Nanobody substitutions against an archaeal DUF424 protein

The surface covered by the binder was a largely hydrophobic stretch of β-strands, bordered by loops and a short helical segment carrying a lysine and aromatic side chains. It belonged to a DUF424 domain-containing protein from Archaea, and the binder was a nanobody of 125 residues. All structures and outcomes here came from computation, and no affinity was measured.

Target sequence: MSWFFIKLHTSPNGVVLAVCDAELLGKTIEAEDGLKLEVSEKFYGGEKVDEEELIRLLSEASFSNLLGEKAVKIAIDNGFAHPNSVISFGGVPHLIIMHL

Starting nanobody: QVQLQESGGGLVQAGGSLRLSCAASGGTPLINRMGWFRQAPGKEREFVAASNLDDGSTYYADSVRGRFTISRDNAKNTVYLEMNSLKPEDTAVYYCAATALPRRGPITESTAHFWGQGTQVTVSS

Structure prediction before any mutation:
Amino acid sequence: MSWFFIKLHTSPNGVVLAVCDAELLGKTIEAEDGLKLEVSEKFYGGEKVDEEELIRLLSEASFSNLLGEKAVKIAIDNGFAHPNSVISFGGVPHLIIMHL
Amino acid sequence: QVQLQESGGGLVQAGGSLRLSCAASGGTPLINRMGWFRQAPGKEREFVAASNLDDGSTYYADSVRGRFTISRDNAKNTVYLEMNSLKPEDTAVYYCAATALPRRGPITESTAHFWGQGTQVTVSS
């Protein structure tokens, strides 16, 4: 069973659902050029959810920011985004979604 | 998509000042940081300045620190670059950039998700 962390970020212009694979939280991802991304609890740390709940949250979201192979695969497999929208940071997939 | 539109470029004499603007539209809630790069002829594009949109904290390249100021107006989804004490070596195409990656610090070429088309700044001696 795969687990994810999710957090809602509210702003005057809308709400972003931030998602990461659970095993990534607190880790530092390093890209080939030496850049680092700390997978911080401030942005990705919130509720722990399973795949079924993640799919439900994605279906209701306006904007999403996903980090991780498992979270990104779920979004693509369930039709929330096209594979061409995925970028990689240090071998880790990253996906941003503007939901309709 | 997020779209970035620069304005304010032009020709100015050394020692002069110029103000650039970059307005974001579209999926603006996704943006965590906005900022500026520049590319002089024959050189690689280099970071100039960035602002974190949540708290307004700023980062500058050493070559512009003390002369350039970045600021933001979140109500307009716009960042500004006030360029003072301009030198001929500041001549470049200035590009607005934005990132959805939630890291602090400068923006880099590989971490920018969105780019403007650029605005020319020319500083004559």
């Amino acid at each position: 069973m795969s687990w994810f962390f999710i957090k809602l970020h509210t702003s005057p212009n809308g709400v972003v659902l931030a998602v990461c694979d659970a095993e990534l939280l607190g880790k530092t991802i390093e890209a080939e050029d030496g850049l680092k991304l700390e997978v911080s609890e401030k942005f990705y740390g919130g509720e722990k959810v399973d795949e079924e709940e993640l799919i439900r949250l994605l279906s209701e979201a306006s904007f999403s920011n996903l980090l991780g192979e498992k979270a990104v695969k779920i979004a693509i497999d369930n039709g929330f985004a096209h594979p061409n929208s995925v970028i990689s940071f240090g071998g880790v997939p990253h996906l941003i979604i503007m939901h309709l | 998509q997020v779209q970035l539109q620069e304005s304010g470029g032009g020709l100015v004499q050394a020692g002069g000042s110029l103000r650039l603007s970059c307005a974001a539209s579209g999926g603006t809630p996704l943006i965590n940081r906005m900022g500026w790069f520049r590319q002089a002829p024959g050189k690689e594009r280099e970071f100039v300045a960035a602002s974190n949109l949540d708290d307004g904290s700023t980062y500058y390249a050493d070559s512009v620190r003390g002369r350039f100021t970045i600021s933001r107006d979140n109500a307009k989804n716009t960042v500004y670059l006030e360029m003072n004490s301009l030198k001929p070596e500041d001549t470049a195409v200035y590009y607005c950039a934005a990132t959805a990656l939630p890291r602090r610090g400068p923006i880099t070429e590989s971490t920018a998700h969105f780019w403007g088309q650029g605005t020319q700044v020319t500083v004559s001696s």

Residues are numbered sequentially along each chain, without an antibody numbering scheme. At the start, the binder's CDR1 loop laid P29 and L30 against the target around F63. CDR3 covered most of the remaining site, from target L35 and L37 across F43 and Y44 to F89, H94 and I96. Each candidate was made from the best design so far, called the current lead, and compared with it. All substitutions were in the binder.

Candidate 1. S110Y replaced a CDR3 serine that had no stable contact with the target. Compared with the current lead, it was predicted to reduce affinity sharply. No reliable bound structure emerged. The ring may have been hard to accommodate near target D33 and L35, but there were no contacts to confirm this.

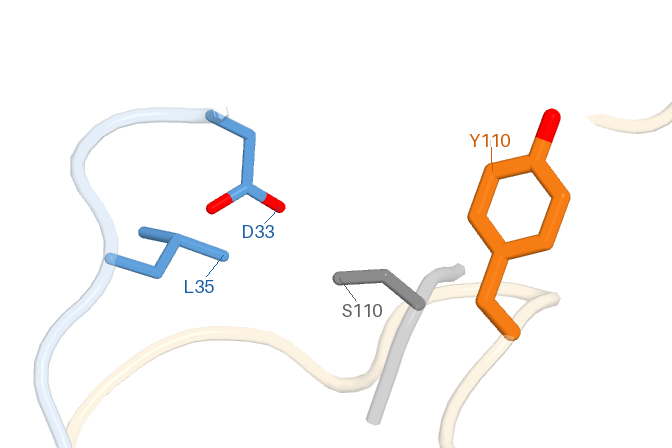
S110Y near target D33 and L35, with the old side chain gray, the new one orange and target residues blue. Each close-up shows one of several predicted models, with close polar atoms joined by dashes; a bond that most other predictions lack is treated as absent in the text.

Candidate 2. F114Y added a hydroxyl to a CDR3 ring that rested on target I96. Taken on its own, it appeared in the prediction to disfavor binding strongly. The complex could not be modelled with confidence. A hydroxyl buried without a hydrogen-bond partner is costly, which could matter on so nonpolar a patch.

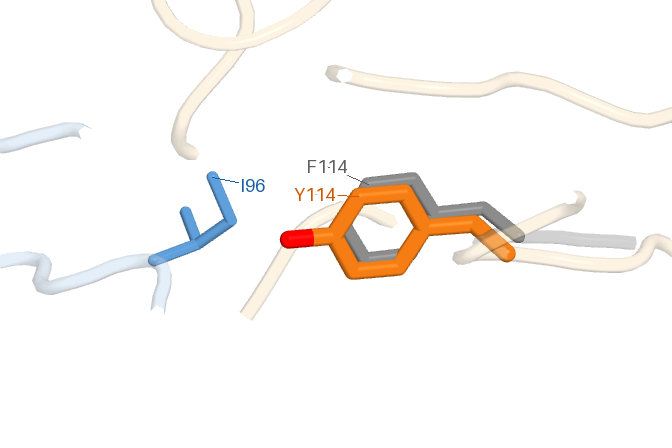
F114Y beside target I96.

Candidate 3. P102L changed the CDR3 proline nestled against target L37, F43 and Y44. This variant was predicted to be a much weaker binder than the current lead, and its placement was uncertain. Leucine is also hydrophobic, so the loss may reflect proline's compact shape or its restraint of the loop backbone.

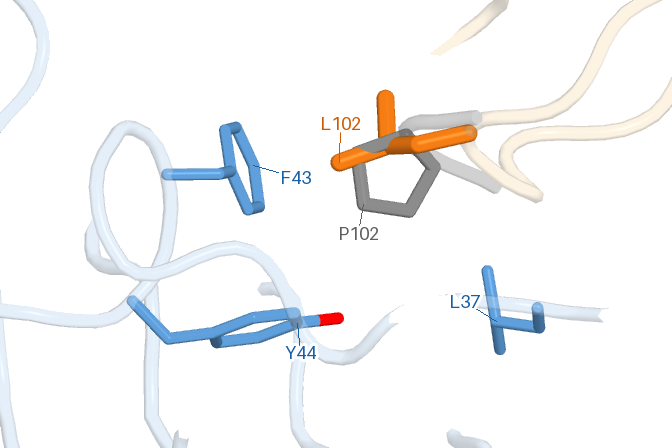
P102L with target L37, F43 and Y44.

Candidate 4. D54N neutralized a CDR2 aspartate that only grazed target K42. Following this substitution, the target was expected to be bound far less well, and no dependable binding mode was found. Opposite charges attract even without close contact, so the aspartate may have contributed more than its position suggested.

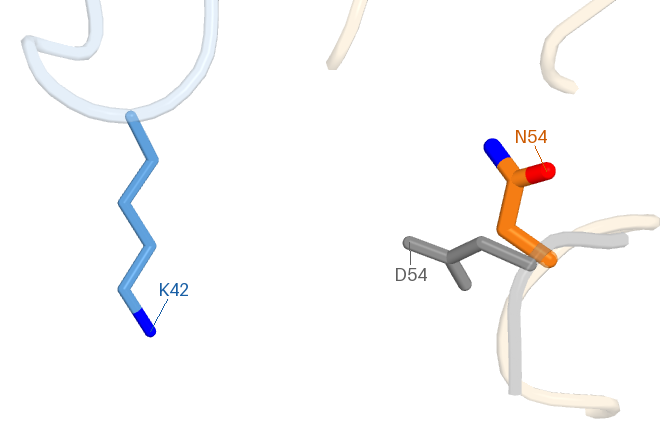
D54N near target K42.

Candidate 5. A100K+H113M altered the center of the CDR3 contact. A100 had hydrogen-bonded through its backbone to target N65 and touched I96, while H113 lay against target I87 and I96 and hydrogen-bonded to H94. The computed effect on binding was highly detrimental, leaving no trustworthy complex. Crowding by lysine and loss of the histidine's hydrogen bond were both plausible, but could not be separated.

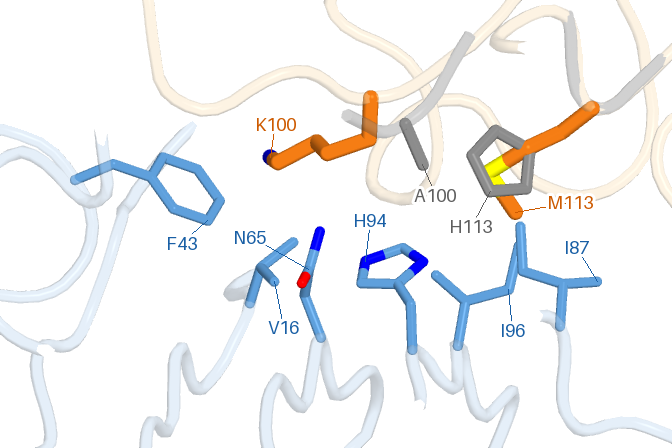
A100K+H113M laid onto the earlier design's pose, with target V16, F43, N65, I87, H94 and I96.

Candidate 6. N32Y+L101A enlarged a CDR1 residue that brushed target F43 and N65, and shortened a CDR3 leucine that leaned on target H94. The binder bearing both was predicted to underperform the current lead by a wide margin and could not be placed reliably. Trimming the leucine could have removed useful packing, although the pair did not establish which substitution was responsible.

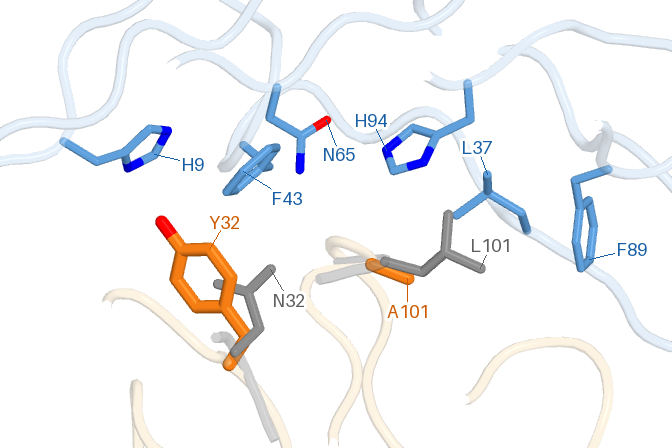
N32Y+L101A superimposed on the earlier design's pose, with target L37, F43, N65, F89 and H94.

Candidate 7. D54F+P102N removed both the aspartate at the edge of target K42 and the proline against target L37, F43 and Y44. The pair was predicted to lower affinity greatly, and the bound arrangement was unresolved. Both positions had already proved sensitive individually, so losing the charge, putting an amide on a hydrophobic patch, or both might account for it.

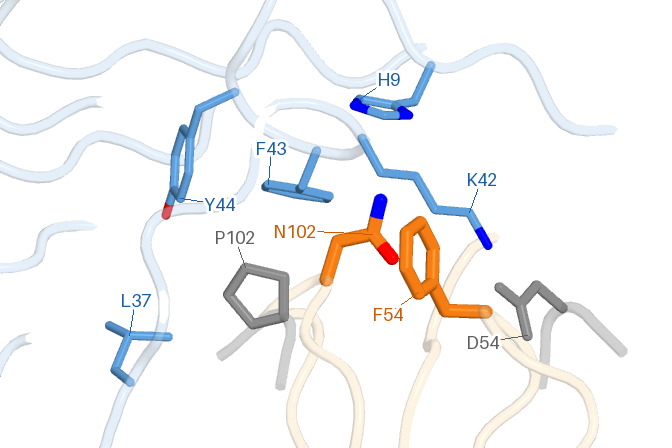
D54F+P102N laid onto the earlier design's pose, with target L37, K42, F43 and Y44.

Candidate 8. A100S added a hydroxyl to the alanine that touched target I96 and made a backbone hydrogen bond to N65. Alone, it appeared to disfavor binding in the model. Serine kept both interactions, so the contacts did not explain the decline. A polar group may simply have suited the space beside I96 less well than a methyl.

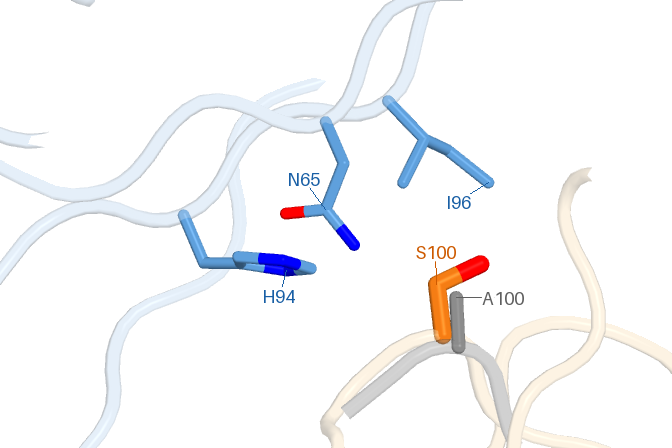
A100S with target N65, H94 and I96.

Candidate 9. P102I+T111V put branched hydrophobic residues in place of the proline against target L37, F43 and Y44 and a CDR3 threonine against target F89. The variant was computed to be a far weaker binder, with no convincing docked structure. Every replacement of P102 had now accompanied a large loss, suggesting a need for proline itself, though T111V may have contributed here.

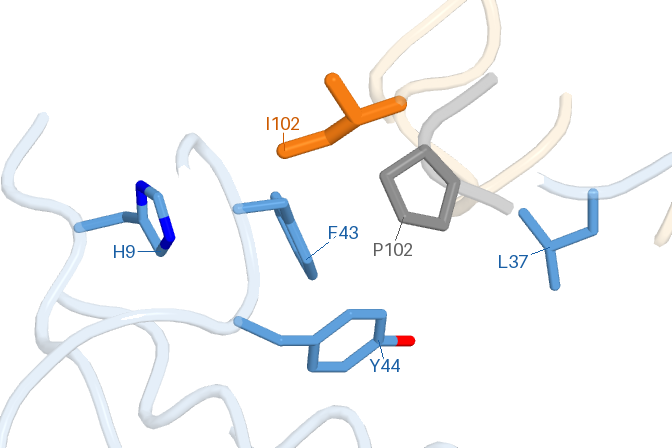
P102I superimposed on the earlier design's pose, with target L37, F43 and Y44.

Candidate 10. G27L gave a side chain to a CDR1 glycine that skimmed target F63 and M98. Afterward, the target was predicted to be bound much worse than by the current lead, and the binder's position was uncertain. Despite the hydrophobic neighbors, the loop may have needed glycine's small size or backbone freedom.

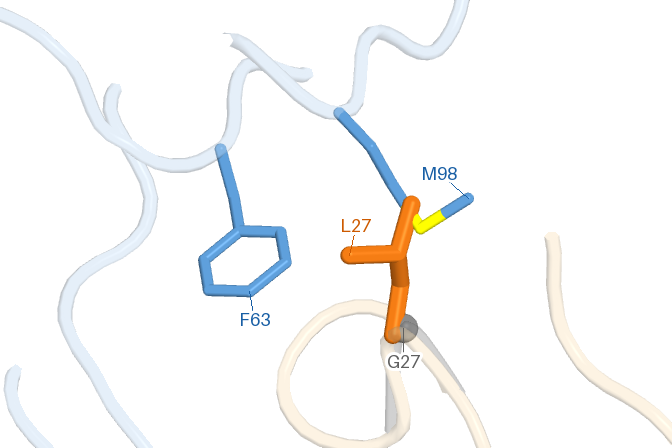
G27L laid onto the earlier design's pose, with target F63 and M98.

Candidate 11. P29Y+L101A replaced the CDR1 proline that sat against target N13, G14 and F63, along with the leucine on target H94. The modelled effect on binding was severely detrimental, and no reliable complex formed. L101A was shared with candidate 6, making it a suspect, but a bulky tyrosine could also have disturbed the close fit of P29.

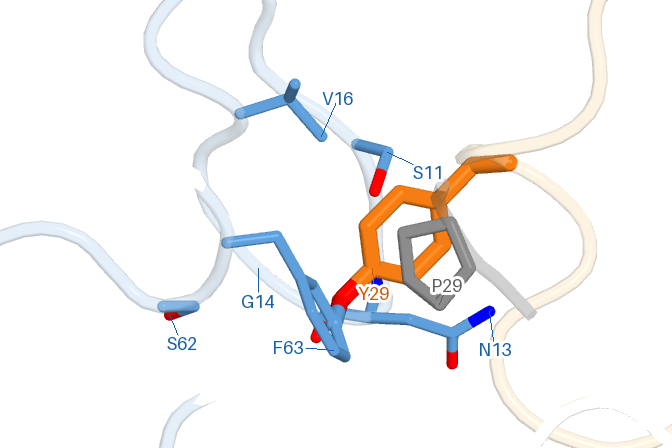
P29Y with target S11, N13, G14, V16, S62 and F63.

Candidate 12. S110V returned to the serine that lacked a persistent target contact. The binder bearing it was predicted to fall far short of the current lead, again without a credible bound structure. Together with S110Y, this suggested that added hydrophobic bulk did not suit the position, although no contacts showed why.

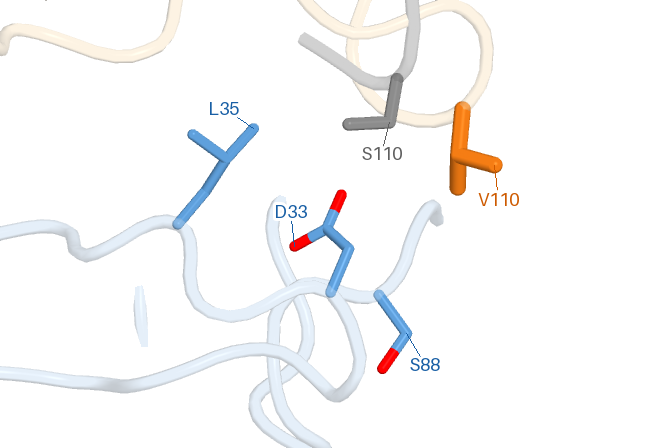
S110V near target D33, L35 and S88.

Candidate 13. R104D+S110R changed a CDR3 arginine lying near the like-charged target K42, together with the same unengaged serine. Compared with the current lead, the pair was predicted to enhance affinity. R110 formed a salt bridge with target D33, D104 had no lasting contact, and binder T111 gained packing against target L35. Relieved repulsion and the new charge pair could each have helped, since neither substitution was tried alone. This candidate became the current lead.

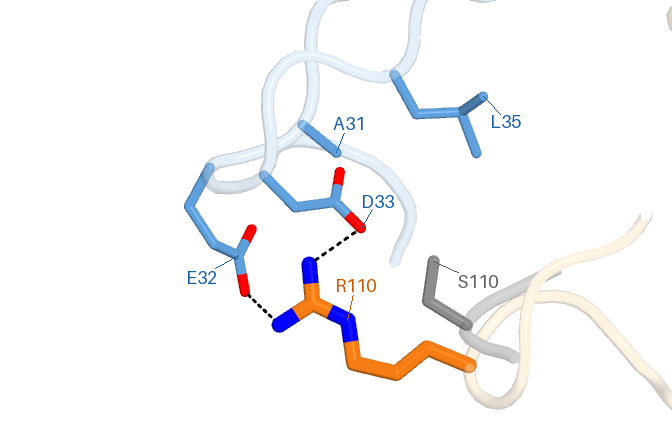
S110R with target A31, E32, D33 and L35.

Candidate 14. L30V shortened the CDR1 leucine that lay across target F63, I96 and M98. By itself, it appeared to disfavor predicted binding heavily. Valine retained F63 and I96 but no longer reached M98. Binder F114 shifted from target I96 to M98, and R103 gained contact with target L37. Meanwhile, framework N77 lost its hydrogen bond to target N13, and binder T111 left L35. Leucine's length probably helped seat the surrounding interface, and the lead kept it.

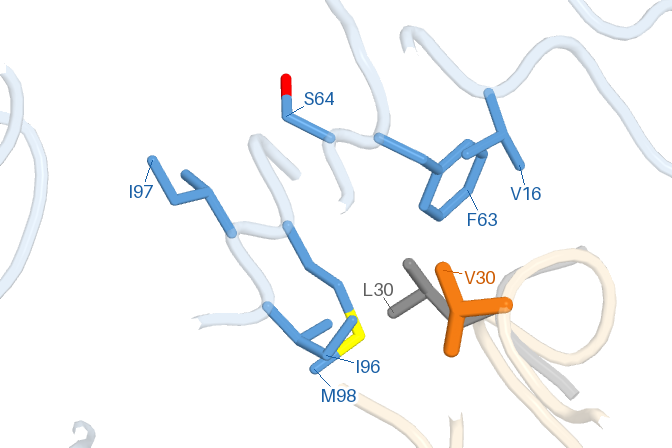
L30V with target V16, F63, S64, I96, I97 and M98.

Candidate 15. R103Y replaced a CDR3 arginine that lay along target L35 and hydrogen-bonded to the backbone of K36. The variant was predicted to be a much stronger binder than the current lead. Tyrosine gave up that hydrogen bond but packed against target L35, L37 and F89. Binder L101 also reached target I87, while T111 lost L35. An aromatic ring likely suited this hydrophobic cluster better than a flexible, charged chain. R103Y was carried forward into the lead.

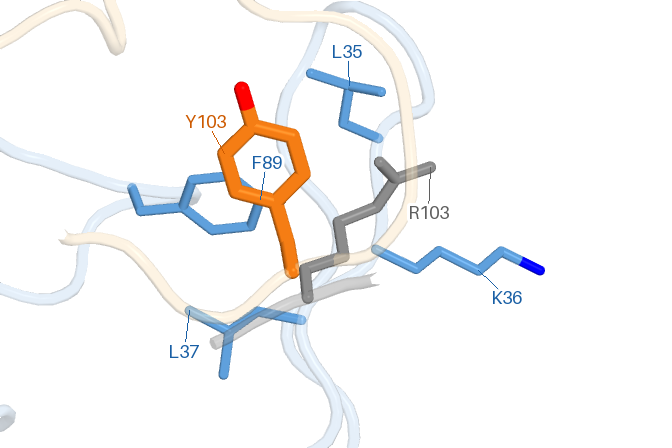
R103Y with target L35, K36, L37 and F89.

Candidate 16. N32Y was tried alone, at a CDR1 asparagine that by then had no consistent target contact. Following it, the target was expected to be bound better than by the current lead. Y32 settled against target F43, and a hydrogen bond appeared between the backbones of binder D104 and target K36. Aromatic packing probably contributed to the gain. This cast further suspicion on L101A in candidate 6, although the surrounding sequence had since changed. N32Y joined the lead.

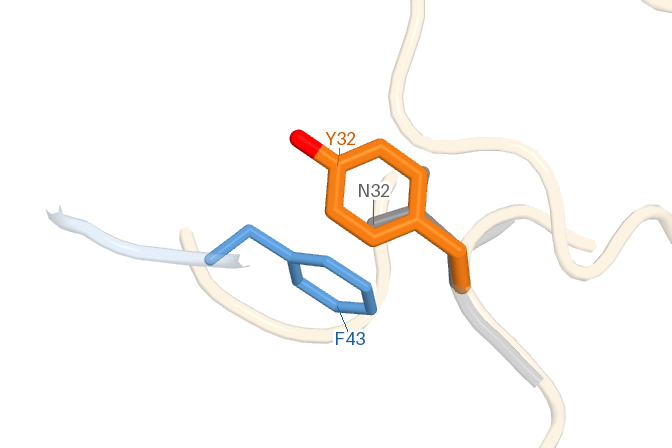
N32Y beside target F43.

Candidate 17. P106Y replaced a CDR3 proline in marginal contact with target L35. Its predicted effect on binding was strongly detrimental, and the lead was unchanged. Tyrosine found no stable partner on the target. So small a change in contacts did not explain the loss, but the proline may have helped hold CDR3 in shape.

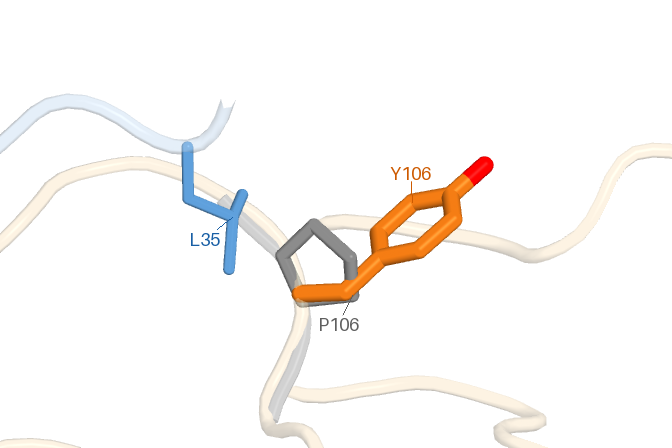
P106Y near target L35.

Candidate 18. Y103R+R110S restored the starting residues at both positions. Y103 had covered target L35, L37 and F89, and R110 was by then hydrogen-bonded to the backbone of target S88. The binder bearing the pair was predicted to underperform the current lead substantially. R103 touched the same hydrophobic residues and regained its bond to the K36 backbone, while S110 only grazed target I87. Binder T108 gained contact with target L35, but L101 lost I87 and D104 lost its backbone bond to K36. The result was consistent with a preference for tyrosine at 103, though it did not isolate the contribution of R110.

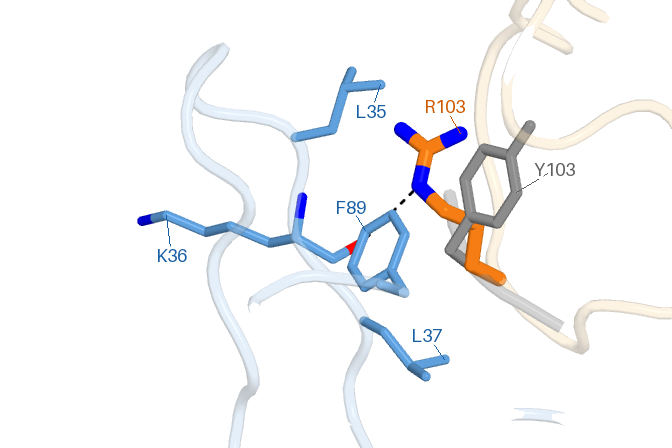
Y103R with target L35, K36, L37 and F89.

The best design overall was candidate 16, carrying N32Y+R103Y+R104D+S110R. It was predicted to bind far better than the starting nanobody, with a confidently modelled interface.

Final nanobody: QVQLQESGGGLVQAGGSLRLSCAASGGTPLIYRMGWFRQAPGKEREFVAASNLDDGSTYYADSVRGRFTISRDNAKNTVYLEMNSLKPEDTAVYYCAATALPYDGPITERTAHFWGQGTQVTVSS

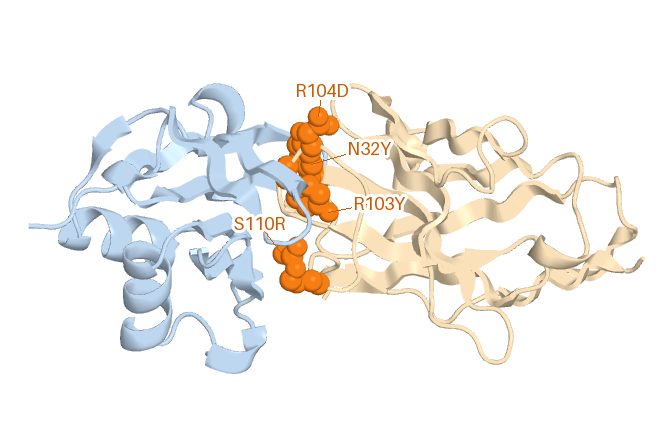
The whole final complex, with the target pale blue, the binder pale orange and side chains that differ from the start as orange spheres.

For this target, the predictions favored closely fitted hydrophobic side chains. Binder L30 spanned target V16, F63, I96 and M98, with F114 also covering I96 and M98. Tyrosine at binder position 103 suited target L35, L37 and F89, and tyrosine at 32 suited F43. Proline at 102 fitted against target F43 and Y44, while alanine at 100 sat beside I96 and bonded through its backbone to N65. Binder P29, L101, T111 and H113 completed the interface, though they were changed only in pairs.

Around the rim, the predictions favored keeping binder D54 near target K42 and combining aspartate at 104 with arginine at 110, which reached target D33 or the S88 backbone depending on the design. They disfavored adding hydroxyls beside target I96, shortening binder L30, placing tyrosine or valine at 110, and replacing G27, P102 or P106, residues that probably shaped the loops.